The target was a glutathione S-transferase from Pseudomonadota.

Target sequence: MIDLYYAPTPNGHKITLFLEEAELAYRLIRVDIGKGEQFHPQFLAISPNNKVPAIVDHMPADGGAPLSVFESGAILLYLAEKSGKLLSGELRERYVTLQWLFWQVGGLGPMLGQNQHFSHSAPQTVPYAIERFQVETQRLYGVLNQRLGCSPWLGGDHYSIADIAAWPWGELPCPTAYRSGELSGGAQLV

Starting minibinder: SREDVMRRMKAIIYLILKIDEELADDDDDDDDDDDDDDVVIARLSDEELDEAIKKVEESNWSFP

Computed backbone of the complex, before any changes:
């Protein structure tokens, strides 16, 4: 039984998508970010970075005590290894998937998050920051588009955890930061 | 096909967002019930997914 501590964010969607694709049973435990529940001591015990998603696996493969995992990329990797699904065991294909998984969690996600923040959520307009994250967002979407133009899936020939990780971030509507109608990244897609 | 996978993923998110809305709405009138009682074990059936795919396509739904 997998407990999933969740809120409806692109990172949270990665885990529900995986669990449904892999047909794994889970308990959905809502964490109300608006009420600050991510800071409760019992949640911090399994997710010290005070972020969702996080899981607890009550039946880990080693037969030991319940195992907690935070970080959406680590959760996807853990669940893929546990289920034998959506991650190749073949060395070369596995590491193509892993490099794109880490590209998503270390680049695409954080930078699009910053772009959303400065374009929509920030309490004041910071023009340099808005432009900086718009340009980086365009660059990252350009990399994504080029990869999917020459590969059927991010990880290569097969649907994998790299696609699950990227899809919630790649299918989001363009932020209003593109309201100028100028897609500088679009004219310079690499 | 890749299109079929994407339709299914969108339908999964649609259904999970509805479950999340139900959990949030239950806080309005209830006593301080134990949060453990609000836990949902989600295993979306093939019927639920097929129905959600139809709803998503009919309404041109996109996730927020």

Every structure and every effect on binding described here was computed from a predicted interface, not measured.

## Round 1: R2M+R43W

Our calculations indicated that R2M+R43W was neutral toward complex formation. In the binder's first helix, M2 lay against target W153 as arginine had, and added P152. Loop residue R43 had only grazed target E20, whereas tryptophan spread over E20, E23, L24 and A25. The extra coverage brought no clear predicted benefit, so the starting design remained the incumbent.

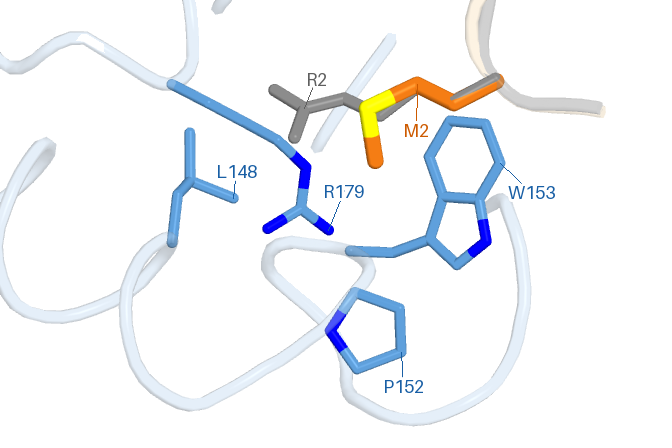
R2M near target L148, P152, W153 and R179, with the old side chain gray, the new one orange and target residues blue. Dashes in these pictures mark polar contacts in a single prediction; the text follows the consensus of the predictions, so the two can differ.

## Round 2: M6V+R8Y+I41Y

The binder with M6V+R8Y+I41Y was expected to bind less avidly than the incumbent and was dropped. Helix position 6 still touched target W167, and strand position 41 still touched target Y26. Binder R8, however, had formed a salt bridge with target E21, and the uncharged tyrosine found no stable partner. That loss was a plausible cause, though it was not tested alone.

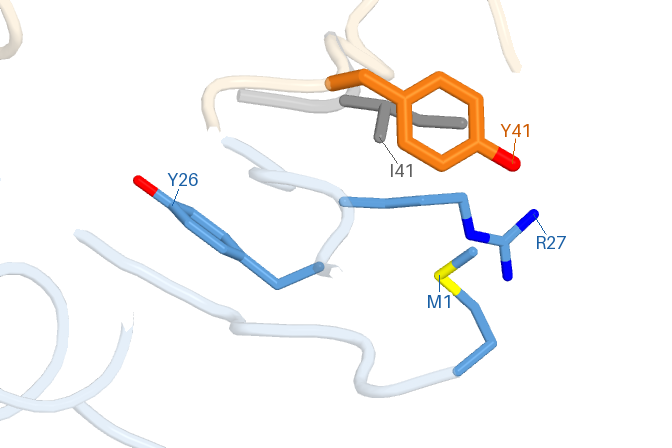
I41Y beside target M1, Y26 and R27.

## Round 3: V5T+F63P

The predicted verdict on V5T+F63P was an equivalent binder, and the incumbent stayed. Threonine, close to valine in shape, preserved the helix's contact with target W153 and Y159. In the binder's tail, F63 had covered target W167, P168 and E171, while proline reached only E171, suggesting that this ring contributed little.

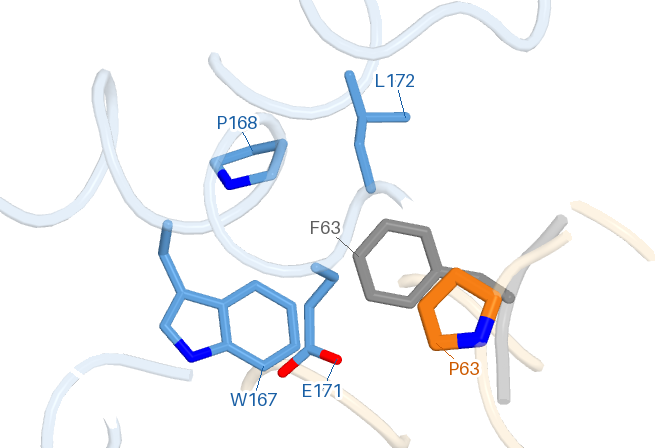
F63P with target W167, P168, E171 and L172.

## Round 4: M6Y+I13V+A42V

The M6Y+I13V+A42V variant gained predicted affinity and became the incumbent. Binder Y6 kept methionine's contact with target W167 and extended to L172, while the smaller V13 retained target H13, L17 and W167. In the binder's strand, A42 had lacked a steady partner. Valine, which favors strand geometry, formed a backbone hydrogen bond with target Y26 and nestled against Y26 and L28.

Binder R2 also gained hydrogen bonds to the target backbone at L148 and S151, and binder M9 reached target I164. Better packing and strand pairing may both have helped, but no single substitution could be credited.

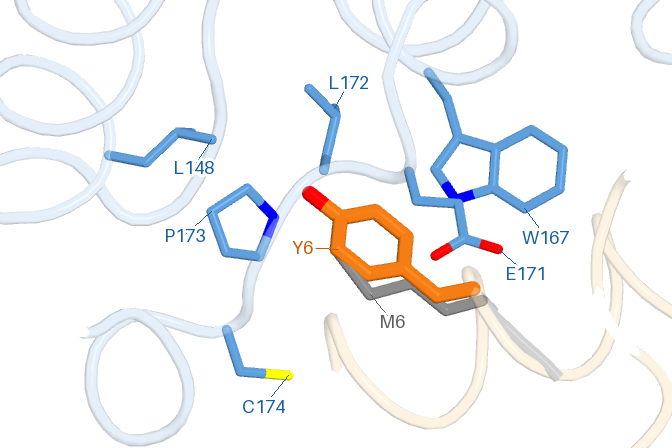
M6Y among target L148, W167 and E171 through C174.

## Round 5: R2A+Y6W+I19T

Our calculations indicated that R2A+Y6W+I19T strongly disfavored complex formation, and it was discarded. Binder R2 had hydrogen-bonded to the backbone of target L148, S151 and P152 and rested on W153, all of which alanine gave up. Binder W6 kept target W167 but lost L172, and helix position 19 remained marginal. Binder D38 also lost its backbone bond to target R30. Removing the arginine anchor was a likely contributor, though the disruption was widespread.

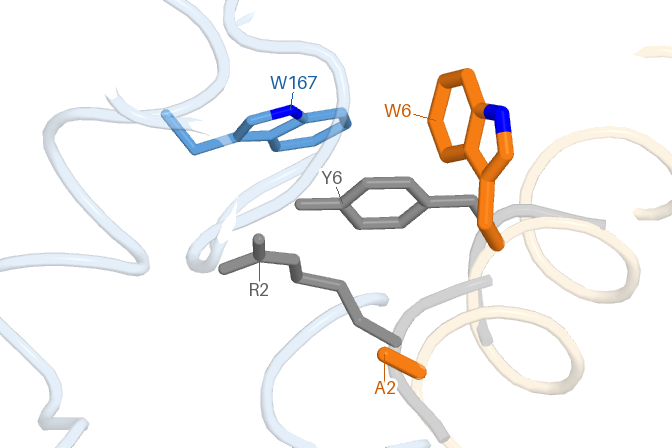
R2A and Y6W near target W167, with the old binder laid onto the new pose.

## Round 6: S1E+D29E

With S1E+D29E, the binder was expected to bind about as avidly as the incumbent, which was retained. Position 1 skimmed target W153 before and after. In the helix, D29 had brushed target K35, and glutamate made no lasting contact. Both positions seemed too peripheral to matter much.

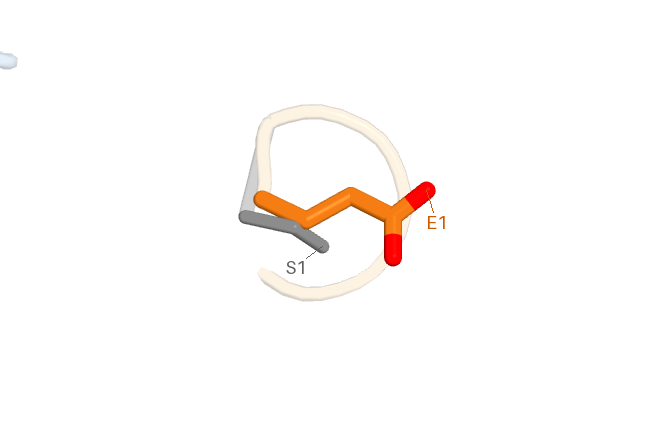
S1E, with no target residue close enough to be drawn.

## Round 7: E3G+R8K+I41N

For E3G+R8K+I41N, the computed verdict was an equivalent binder, leaving the incumbent in place. Glycine removed the helix's contact with target C174, and asparagine loosened the strand's contact with target R27. Binder K8 preserved the salt bridge to target E21, suggesting that either positive side chain could serve there.

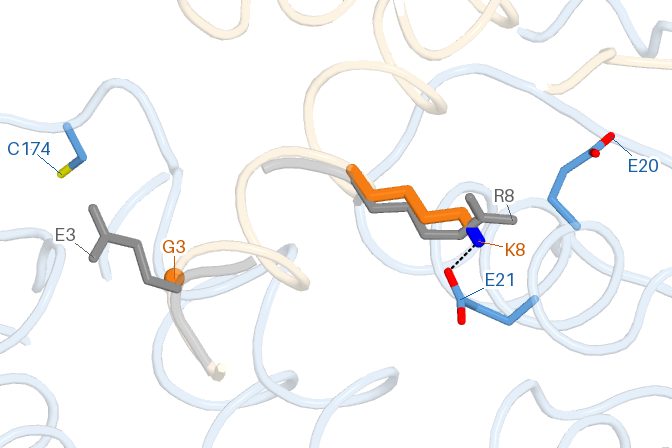
R8K and E3G with target E20, E21 and C174.

## Round 8: V5I+M9F

The V5I+M9F variant kept its predicted affinity and was not adopted. Binder I5 occupied valine's place on target W153 and Y159. Binder F9 retained methionine's contacts with target L17, Y159, I164 and W167 and added E21, while binder Y6 and V13 slipped off target L172 and L17, respectively. This hydrophobic patch apparently accepted more bulk without rewarding it.

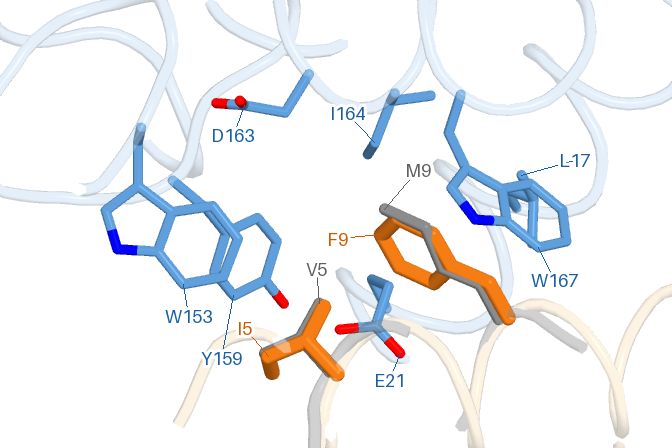
M9F and V5I with target L17, E21, W153, Y159, I164 and W167.

## Round 9: Y6A+D38E+R43M

Our calculations indicated that Y6A+D38E+R43M disfavored complex formation, so it was set aside. Alanine was too short to replace tyrosine's packing on target W167 and L172. In the loop before the binder's strand, glutamate lost the backbone bond that D38 had made with target R30. Binder M43 kept target A25 but lost E23, and binder R2 lost some of its anchoring. Any of these changes could have contributed.

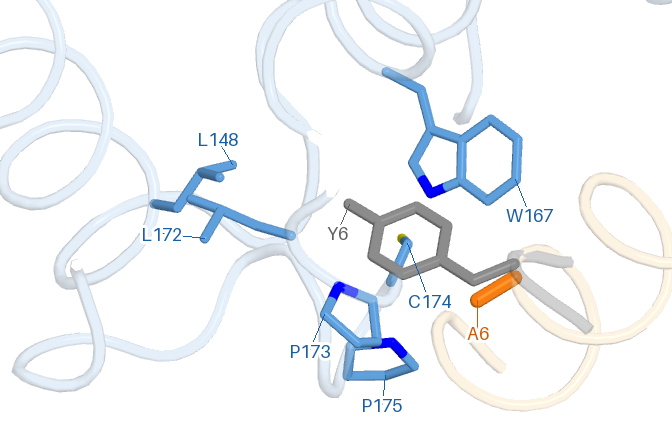
Y6A with target L148, W167 and L172 through P175.

## Round 10: E3P+R8I

The binder with E3P+R8I was predicted to bind less avidly than the incumbent and was not kept. Proline gave up target C174, and isoleucine could not form the salt bridge to target E21. Since losing C174 had been tolerated in round 7, the missing charge was the likelier explanation, although proline may also have altered the start of the helix.

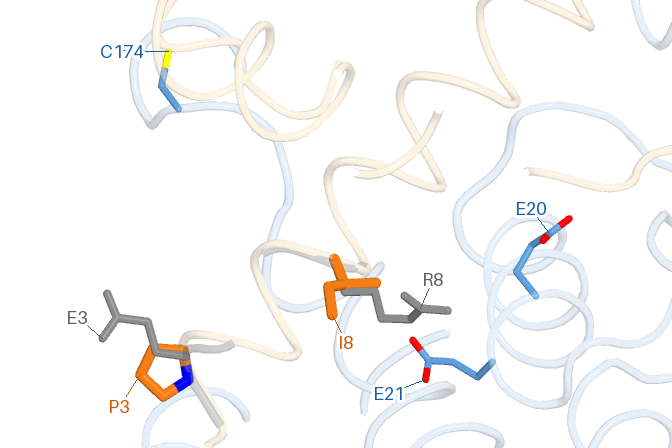
E3P and R8I near target E20, E21 and C174.

## Round 11: D38N+V39T

The computed verdict on D38N+V39T was an improved binder, which became the incumbent. Binder D38 had sat near target E37, another negative charge. Asparagine removed that pairing, kept the backbone bond to target R30 and added a side-chain hydrogen bond to the same residue's backbone. In the strand, T39 lay against target R27 and I29 as valine had.

Binder D27 and D28 also gained salt bridges to target K35, though D27 came near the acidic target D32. The contacts pointed toward N38 as the helpful change, but it was never isolated.

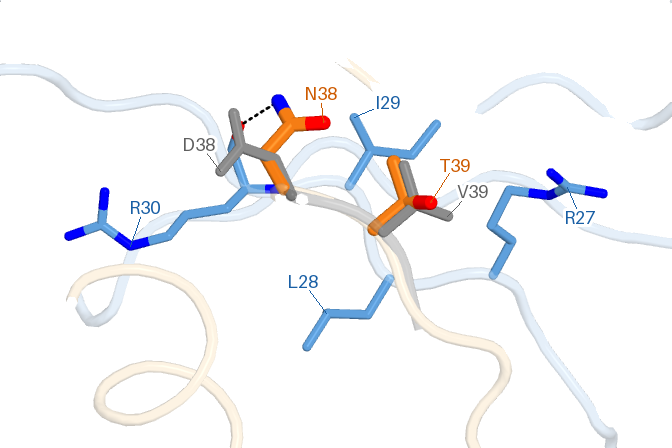
D38N and V39T alongside target R27 through R30.

## Round 12: V5T+K55I+S62K

The V5T+K55I+S62K variant held its predicted affinity, and the incumbent stood. Binder T5 again matched valine's contacts with target W153 and Y159. Position 55 in the second helix and position 62 in the tail had no steady target contact before or after, which probably explained their tolerance of charge changes.

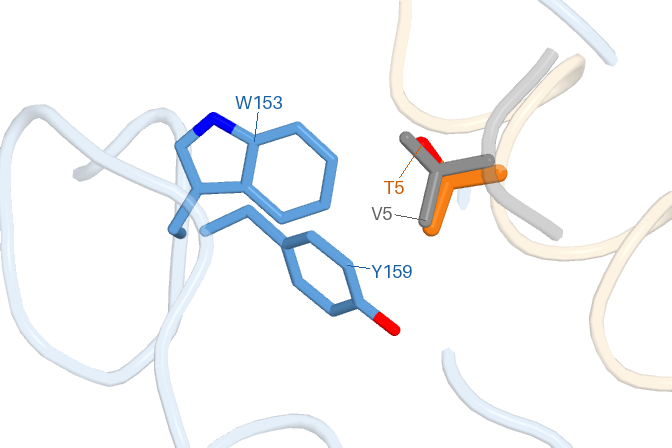
V5T against target W153 and Y159.

## Round 13: R2M+I12H

Our calculations indicated that R2M+I12H strongly disfavored complex formation, and it was rejected. Binder M2 still touched target P152 and W153, but its side chain could not replace arginine's hydrogen bonds to the S151 and P152 backbone. R2M had been tolerated in round 1, when those bonds had not yet formed.

In mid-helix, histidine kept isoleucine's contacts with target L17 and E20 and added hydrogen bonds to target T16. Placing a polar ring against a leucine may nevertheless have been costly, and the two effects could not be separated.

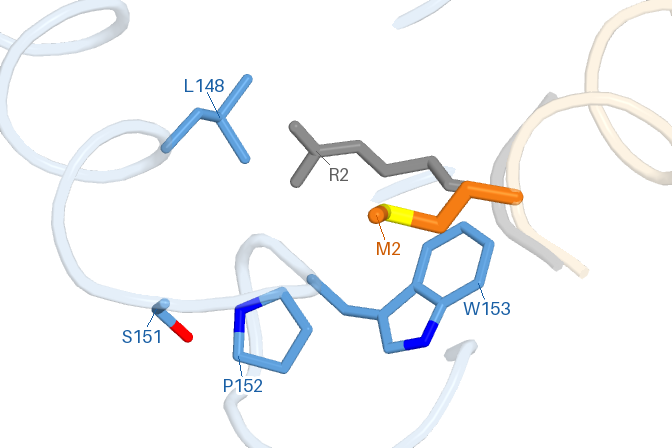
R2M with target L148, S151, P152 and W153.

## Round 14: R2D+N38L+L44A

With R2D+N38L+L44A, the binder was expected to bind far less avidly than the incumbent, which stayed. Aspartate at position 2 retained only target W153 and lost the backbone bonds. Leucine at 38 lost asparagine's hydrogen bonds to target R30. In the loop after the strand, L44A traded packing on target E20 for a backbone hydrogen bond to it. Losing polar anchors at both ends of the site probably accounted for much of the decline.

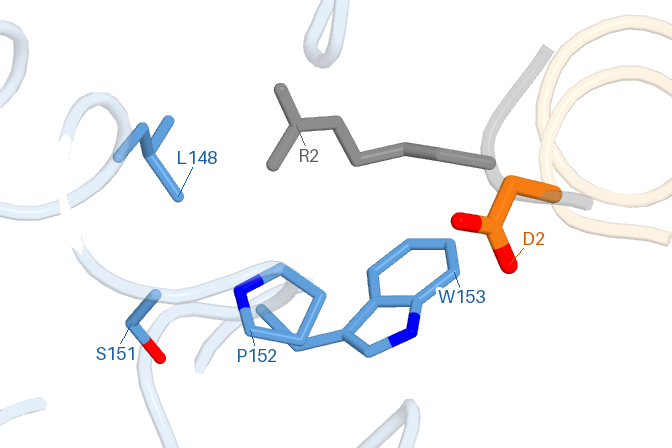
R2D with target L148, S151, P152 and W153.

## Round 15: V5T+V40A

V5T+V40A was predicted to give an equivalent binder and was not carried forward. Binder T5 stayed on target W153 and Y159. In the strand, A40 lost valine's packing on target L28 but kept the backbone hydrogen bond, suggesting that pairing mattered more here than side-chain bulk.

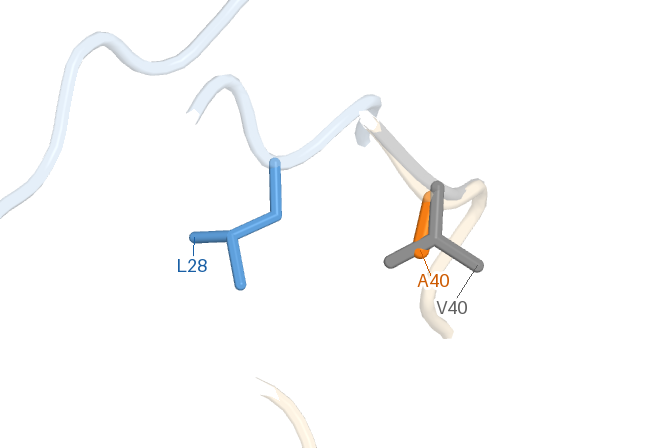
V40A beside target L28.

## The final design

The best design came from round 11 and carried M6Y+I13V+D38N+V39T+A42V. Its modelled interface was confident, and it was predicted to bind far better than the starting design.

Final sequence: SREDVYRRMKAIVYLILKIDEELADDDDDDDDDDDDDNTVIVRLSDEELDEAIKKVEESNWSFP

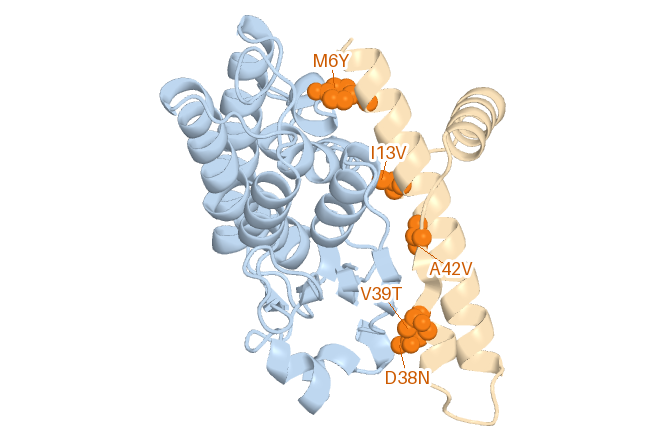
The final complex, with the target pale blue, the binder pale orange and side chains that differ from the start as orange spheres.

## What the target wants

The predictions favored a helix presenting largely nonpolar side chains at binder positions 5, 6, 9, 12 and 13 to the surface around target L17, W153, Y159, I164 and W167. Tyrosine fared best at 6, and isoleucine looked safer than histidine at 12. Position 5 accepted valine, isoleucine or threonine, 9 accepted methionine or phenylalanine, and valine sufficed at 13. Around this patch, they favored arginine at 2 for the target backbone at S151 and P152, and arginine or lysine at 8 for target E21. Binder D20, D27 and D28 formed salt bridges with target R30 and K35, but were never varied.

They also favored a strand paired with target Y26 through R30, with asparagine at binder position 38, valine at 42 and either valine or alanine at 40. The changes to avoid were removing the established arginine anchor at 2, neutralizing position 8, shrinking 6 or enlarging it to tryptophan, and placing glutamate or leucine at 38. Because substitutions always came in groups, each of these preferences remains an inference.